The starting design is a nanobody that sits against a mostly helical surface of Alba, a DNA/RNA-binding protein from the TACK group of archaea.

Target sequence: MSEEKQKKPAKEEKTSKPTQTNENIVLIGKKPIMNYVVACLTFFNSGAQKVVIKARGRAISRAVDTVELLRRAFVKDLQLKGISIGTEEVTRGEGQKTNVSTIEITVAK

Starting nanobody: QLQLVESGGGLVQAGGSMRLSCAASRNTGGYPMGWHRQAPGKQRELVAKIFMGAIIYADSVKGRFTISRDNTKNTVYLQMNSLKVEDTAVYYCAAEDLDTNKSYWGQGTQVTVSS

Predicted structure:
């Protein structure tokens, strides 16, 4: 159950439930879009009713692609519960700070 | 044109098993394929869908039904285990063309689960 989730910040294999594993979050990166669609489906097949798709910067269009492929190929009546956009300050290289746009898309079956 | 033909339906006792088949008239590897069902007086509902190896199930059938696909035979299967009277319905095979948004439907096969 736990390892089908899109959680890759550390190498720990522990099922960490208190802070993150109760959240149905898919973080969009550079993998093929179907990988993220599969992550969403894994949550839904495990009984989740909502999934949150998160992305920043250039990955934002890929988050939209993920939601739309999920809807078109698997869940025609997928409900869009909300979209939140924002800005995140990130530090690059030698302490250079830059702003990156963010998106969170919440969907439900 | 894509044609879909379901088979395998019939009468089965509650608790029993049945496998439905959906034969496609040509290759459907690029199409989401799935099963829907419609009980008397009810709206048609999704049962299961498969695309590129990924699968979604309706909550009411999880753990009891398994969808699978054999692209070498252009066939999609629905293995139904632990059948309940509530599973009684006409089962339809469907394919979706993501480029045109056209849906293709079979004629349906009746599944009747007796108590």
């Amino acid at each position: 159950m736990s390892e089908e989730k899109q959680k890759k910040p550390a190498k720990e294999e522990k099922t960490s439930k208190p802070t993150q594993t109760n959240e149905n979050i898919v973080l969009i990166g550079k993998k093929p879009i179907m990988n993220y669609v599969v992550a969403c489906l894994t949550f839904f097949n495990s009984g989740a009713q909502k999934v949150v798709i998160k992305a920043r910067g250039r990955a934002i269009s890929r988050a939209v692609d993920t939601v739309e492929l999920l809807r078109r190929a698997f869940v025609k009546d997928l409900q869009l519960k909300g979209i939140s956009i924002g800005t995140e300050e990130v530090t690059r290289g030698e302490g250079q700070k830059t702003n990156v746009s963010t998106i969170e898309i919440t969907v439900a079956k | 044109q894509l044609q879909l033909v379901e088979s395998g339906g019939g009468l089965v006792q509650a608790g029993g098993s049945m496998r439905l088949s959906c034969a496609a008239s040509r290759n459907t590897g690029g199409y989401p394929m799935g099963w829907h069902r419609q009980a008397p007086g009810k709206q048609r509902e999704l049962v299961a869908k498969i695309f590129m190896g990924a699968i979604i199930y309706a909550d009411s059938v999880k753990g009891r039904f398994t969808i699978s696909r054999d692209n070498t035979k252009n066939t999609v299967y629905l293995q139904m285990n632990s059948l309940k009277v509530e599973d009684t319905a006409v089962y339809y095979c469907a394919a979706e063309d993501l480029d045109t948004n056209k849906s293709y439907w079979g004629q349906g096969t009746q599944v009747t689960v007796s108590s």

Residues are numbered sequentially along each chain, not by an antibody scheme. All structures and outcomes here are computed predictions, with no experiment behind them.

CDR2 supplies most of the interface. Binder residues K49, F51, A54 and I56 gather around target F74, M52 meets target M34, and the backbones of I55 and Y57 hydrogen-bond to target N45. P32 in CDR1 rests on target A73. From CDR3, L98 lies against target R72 and A73, while E96 forms a salt bridge with target K76. Framework residues D59 and K62 add polar contacts.

Each candidate is built on and compared with the current lead, initially this design.

## Candidate 1: P32→A

With P32→A in CDR1, the design comes out far behind in the prediction. The proline ring rests against target A73, whereas the alanine variant has no reliable pose. Alanine offers less surface and frees the backbone, and either could be costly.

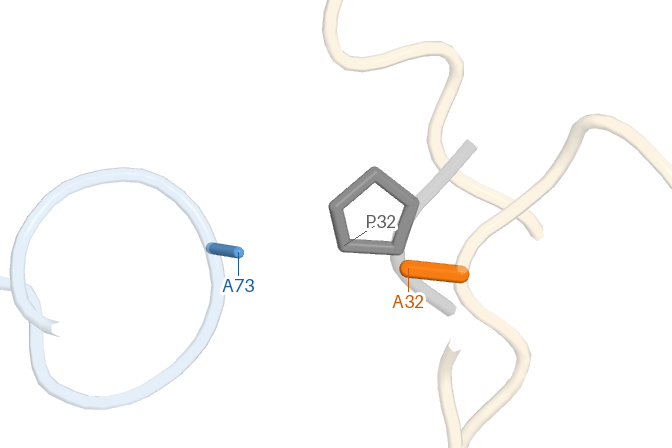
P32→A beside target A73, with the old side chain gray, the new one orange and the target blue. Throughout, dashed lines are the polar contacts of just the one model drawn; a bond that most other predictions lack is treated as absent in the text.

## Candidate 2: P32→F

P32→F also lands far behind. The binder can no longer be placed with confidence, so there are no new contacts to read. A phenyl ring may be too bulky for the spot where proline meets target A73.

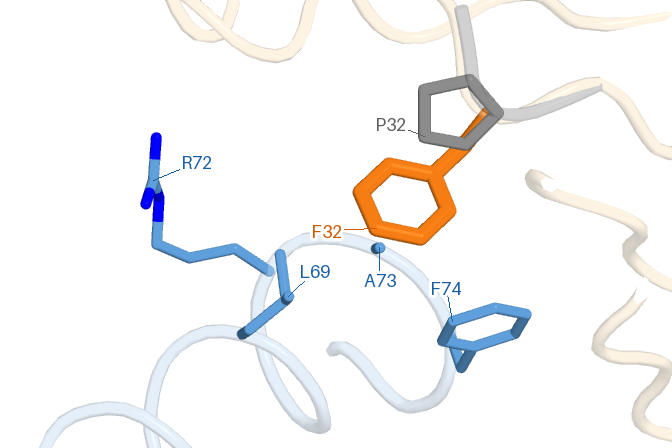
P32→F laid onto the current lead's pose, near target L69, R72, A73 and F74.

## Candidate 3: A54→L

In CDR2, A54→L puts the candidate far behind. Alanine's methyl group touches target F74, and with leucine the docking becomes uncertain. The surface is hydrophobic, but it probably lacks room for a larger side chain.

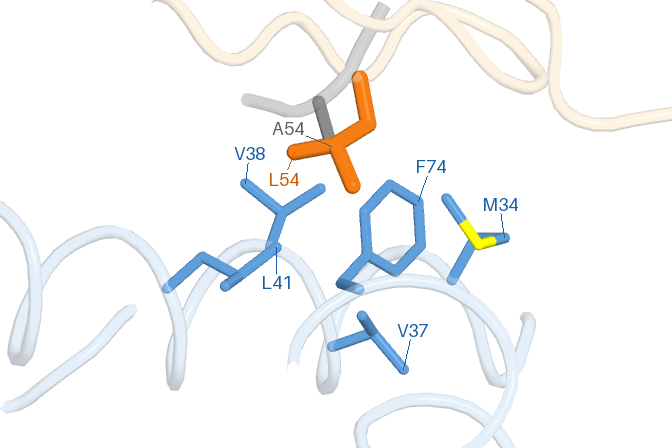
A54→L with target M34, V37, V38, L41 and F74.

## Candidate 4: I56→L

The CDR2 substitution I56→L comes out ahead in the prediction and is carried forward. Both isomers lie against target L41 and F74, so the contacts alone don't explain the gain. Leucine branches one carbon farther from the backbone, which may fit this patch more comfortably.

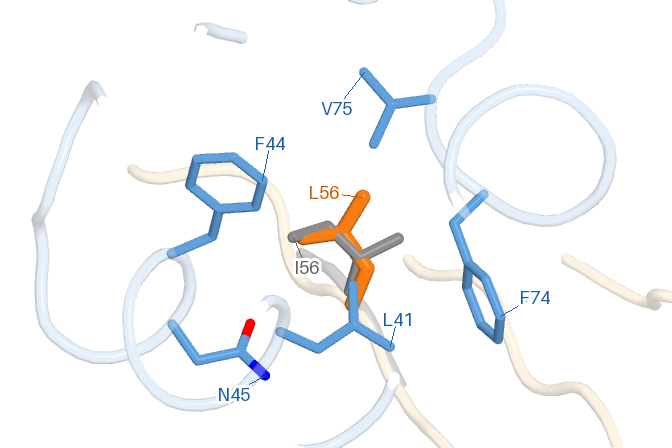
I56→L among target L41, F44, N45, F74 and V75.

## Candidate 5: P32→F

Repeated with L56 in place, P32→F falls far behind the current lead. Proline's contact with target A73 again gives way to an uncertain pose, so the altered CDR2 does not rescue this substitution.

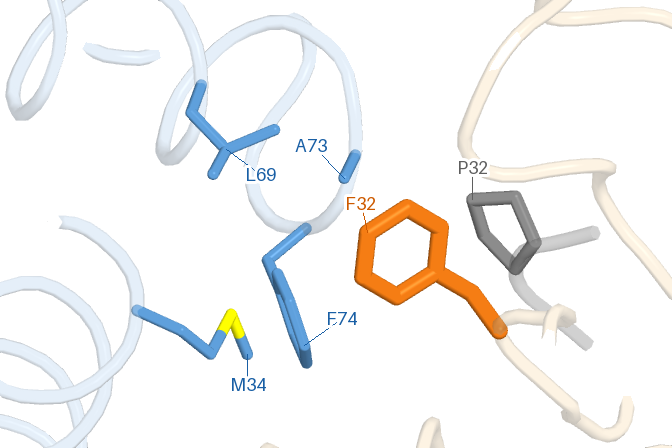
P32→F with target M34, L69, A73 and F74.

## Candidate 6: P32→A

On the same background, P32→A comes out behind. This time the complex can be interpreted, and alanine only grazes target A73, where proline sits snugly. That suggests part of proline's value is the contact made by its ring.

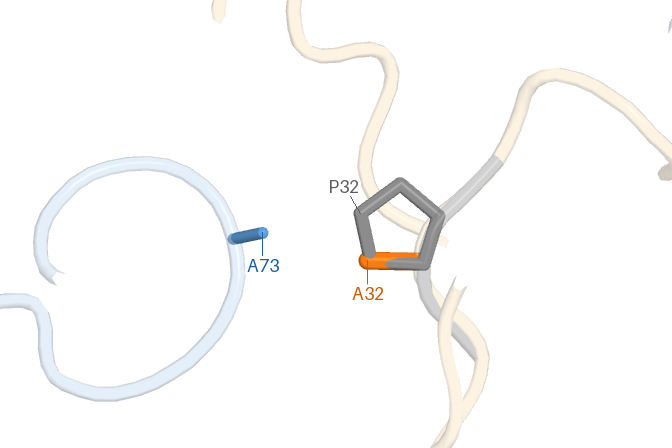
P32→A beside target A73, with the earlier binder laid onto the new pose.

## Candidate 7: L98→K

The prediction places L98→K, in CDR3, behind the current lead. Lysine keeps both the backbone hydrogen bond and the packing with target R72, but trades contact with target A73 for L69. Binder N101 also gains a hydrogen bond to target K76. Bringing a positive charge next to R72 may outweigh these additions.

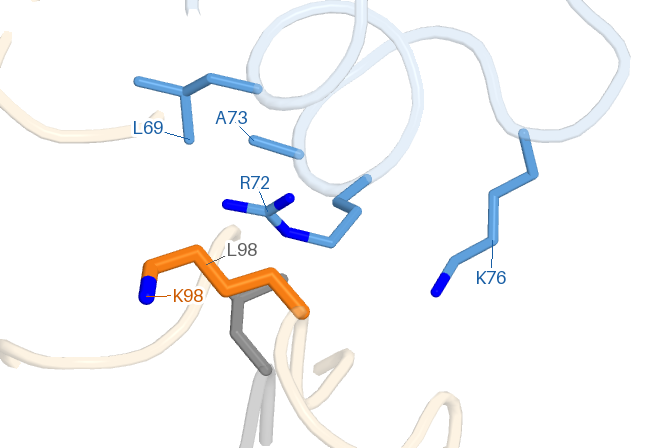
L98→K near target L69, R72, A73 and K76.

## Candidate 8: P32→Y

P32→Y finishes far behind. As with phenylalanine, no dependable arrangement replaces proline's fit against target A73. Since smaller and larger residues both lose ground, the position seems to depend on proline's compact shape, its rigidity, or both.

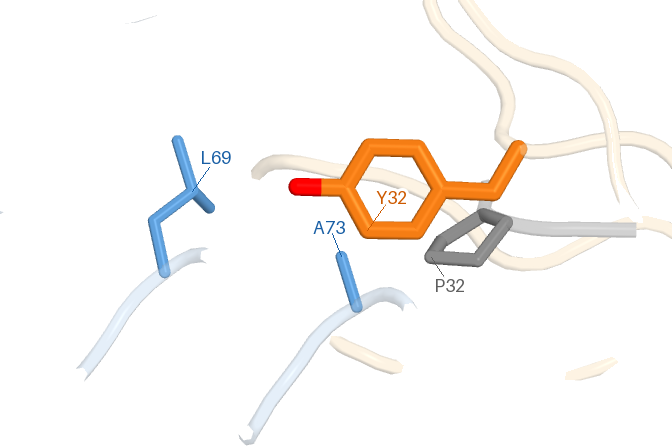
P32→Y next to target L69 and A73.

## Candidate 9: F51→Y

F51→Y in CDR2 moves ahead in the prediction and joins L56 in the current lead. Tyrosine preserves the ring's contacts with target A73 and F74 and also reaches target M34. The hydroxyl lengthens the side chain, and no hydrogen bond is seen for it, so fuller packing is the likelier explanation.

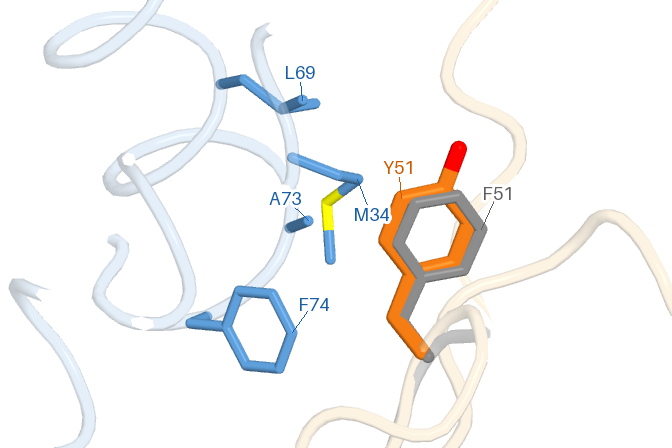
F51→Y with target M34, L69, A73 and F74, the earlier binder laid onto the new pose.

## Candidate 10: Y51→M

Y51→M drops the design far behind. Methionine still touches target M34 and F74 but loses A73, perhaps because a flexible chain cannot cover the same surface as a flat ring. The surroundings of target K76 also change: binder E96 stops packing against it, and binder K49 brings a like charge close.

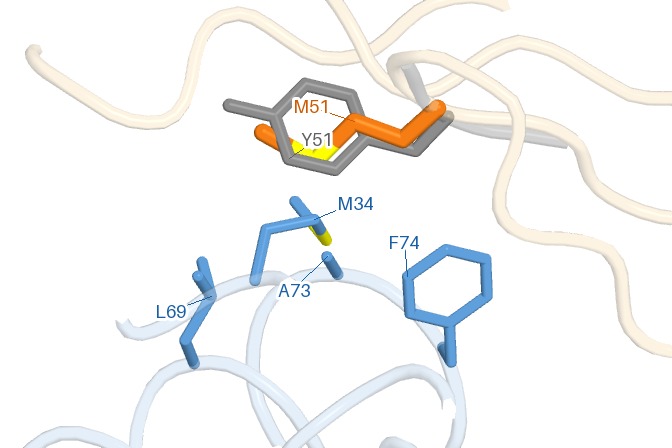
Y51→M facing target M34, L69, A73 and F74.

## Candidate 11: K49→L

The candidate carrying K49→L in CDR2 comes out far behind. In the current lead, lysine lies along target F74 and hydrogen-bonds to the backbone of target A73. Leucine's side chain cannot donate that bond, which may be why the variant finds no convincing pose.

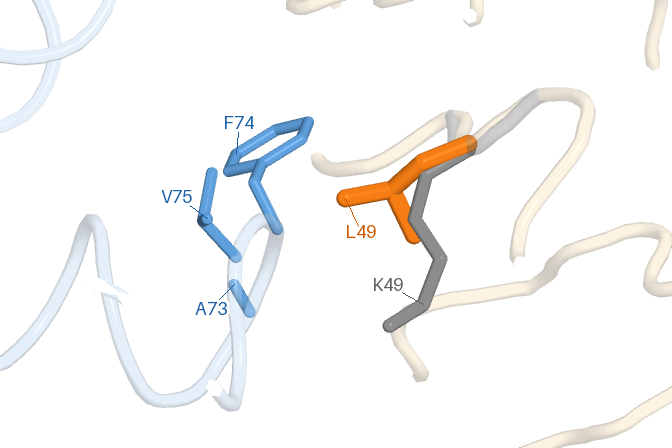
K49→L laid onto the current lead's pose, beside target A73, F74 and V75.

## Candidate 12: Y51→E

Y51→E ends up far behind in the prediction, with its placement unresolved. Tyrosine covers the nonpolar target residues M34, A73 and F74, and burying a carboxylate among them would probably be costly.

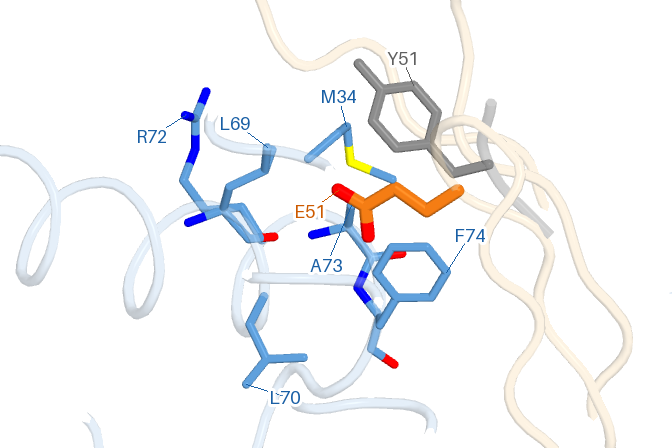
Y51→E laid onto the current lead's pose, near target M34, L69, L70, R72, A73 and F74.

## Candidate 13: Y51→I

With Y51→I, the design again trails far behind. Tyrosine's contacts with target M34, A73 and F74 give way to an unreliable pose. Taken with methionine, this suggests that hydrophobicity is not enough and that the aromatic ring's breadth matters.

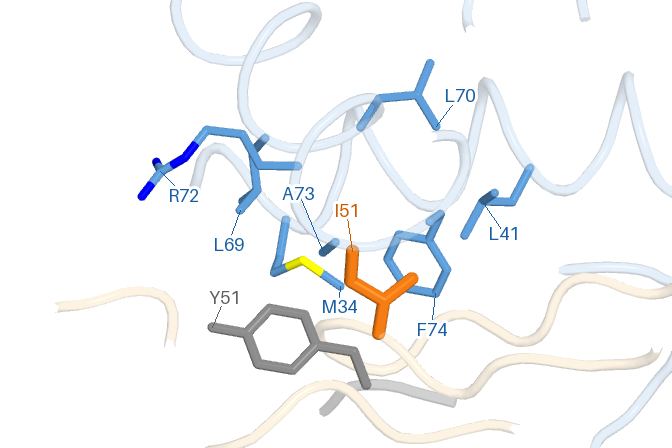
Y51→I laid onto the current lead's pose, among target residues including M34, L41, A73 and F74.

## Candidate 14: E96→D

In CDR3, E96→D comes out ahead and is kept alongside Y51 and L56. Glutamate both lies against target K76 and forms a salt bridge with it, while aspartate retains only the bridge. Binder L98 also loses its contact with target A73. The contacts therefore don't account for the gain, though a shorter acid may give up less freedom on pairing.

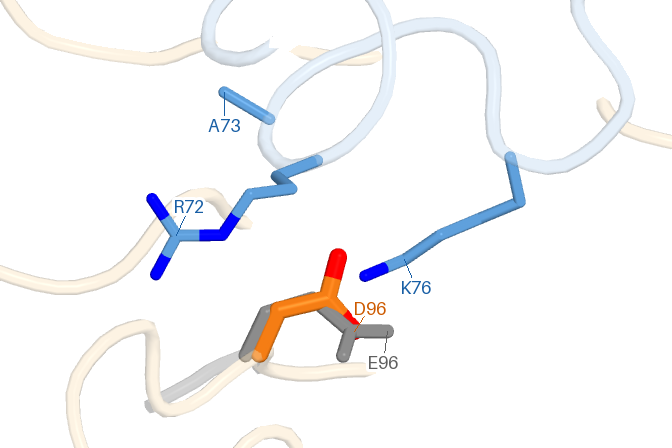
E96→D with target R72, A73 and K76.

## Candidate 15: L98→Y

L98→Y leaves the candidate far behind the current lead. Tyrosine spreads across target L69, R72 and A73, where leucine meets only R72, but the backbone hydrogen bond to R72 disappears. The larger ring plausibly pushes the loop out of position.

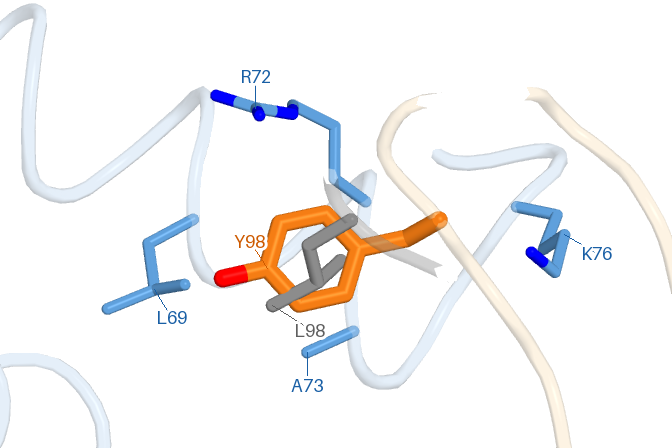
L98→Y alongside target L69, R72, A73 and K76.

## Candidate 16: I50→F

The prediction puts I50→F, in CDR2, far behind. Isoleucine only brushes target F74, yet the phenylalanine variant cannot be docked reliably. So light a contact explains little, and the extra bulk may instead disturb the neighbouring binder residues K49 and Y51.

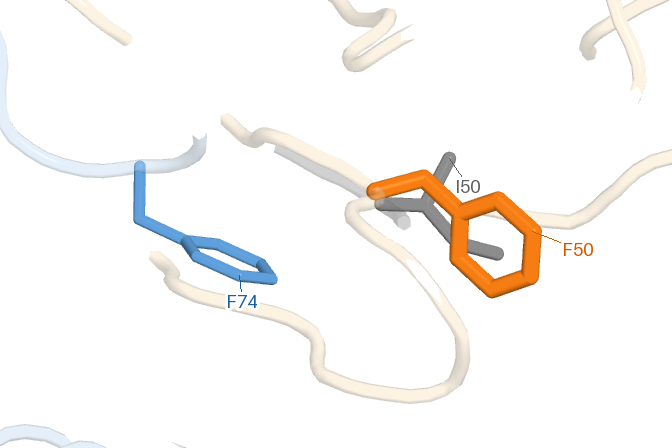
I50→F laid onto the current lead's pose, near target F74.

## Candidate 17: Y57→K

Y57→K in CDR2 comes out about level with the current lead and is not kept. Both residues hydrogen-bond to target N45 through their backbone, which probably explains the tolerance for such different side chains. Binder K49 loses its packing against target A73, with no clear net cost.

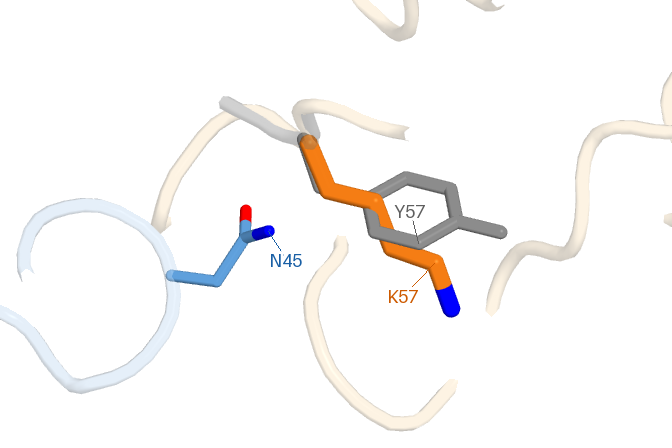
Y57→K beside target N45.

## The overall best and what the target favors

The best design combines F51→Y/I56→L/E96→D. It comes out far ahead of the start in the prediction, with a confidently modelled interface.

Final nanobody: QLQLVESGGGLVQAGGSMRLSCAASRNTGGYPMGWHRQAPGKQRELVAKIYMGAILYADSVKGRFTISRDNTKNTVYLQMNSLKVEDTAVYYCAADDLDTNKSYWGQGTQVTVSS

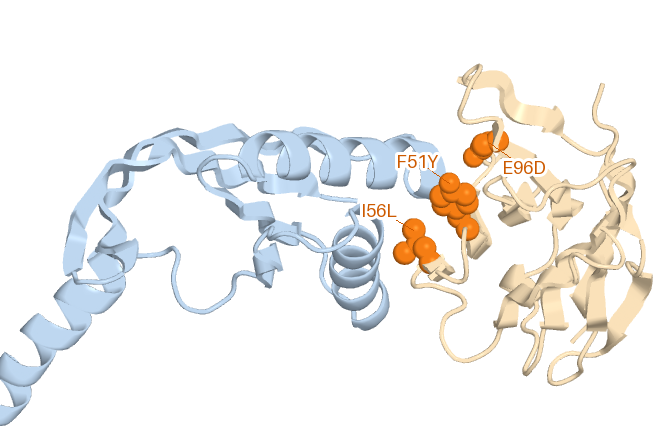
The final complex, with the target pale blue, the binder pale orange and side chains that differ from the start as orange spheres.

The predictions favor a closely fitted cover over target M34, L41, A73 and F74. On the binder, that means an aromatic ring at 51, preferably tyrosine, leucine over isoleucine at 56, a small residue at 54 and proline at 32. Lysine at 49 supplies both packing and a hydrogen bond to the target backbone.

Around this core, they favor an acid at binder position 96 facing target K76, with aspartate preferred, and leucine at 98 with its backbone bonded to target R72. The backbones of binder 55 and 57 hold target N45, and 57 accepts lysine as well as tyrosine. Binder M52, D59 and K62 also contact the target, but their preferences are untested.

The changes to avoid, by these predictions, are extra bulk at binder positions 32, 50, 54 and 98, a positive charge at 98, leucine at 49, and loss of the ring at 32 or 51.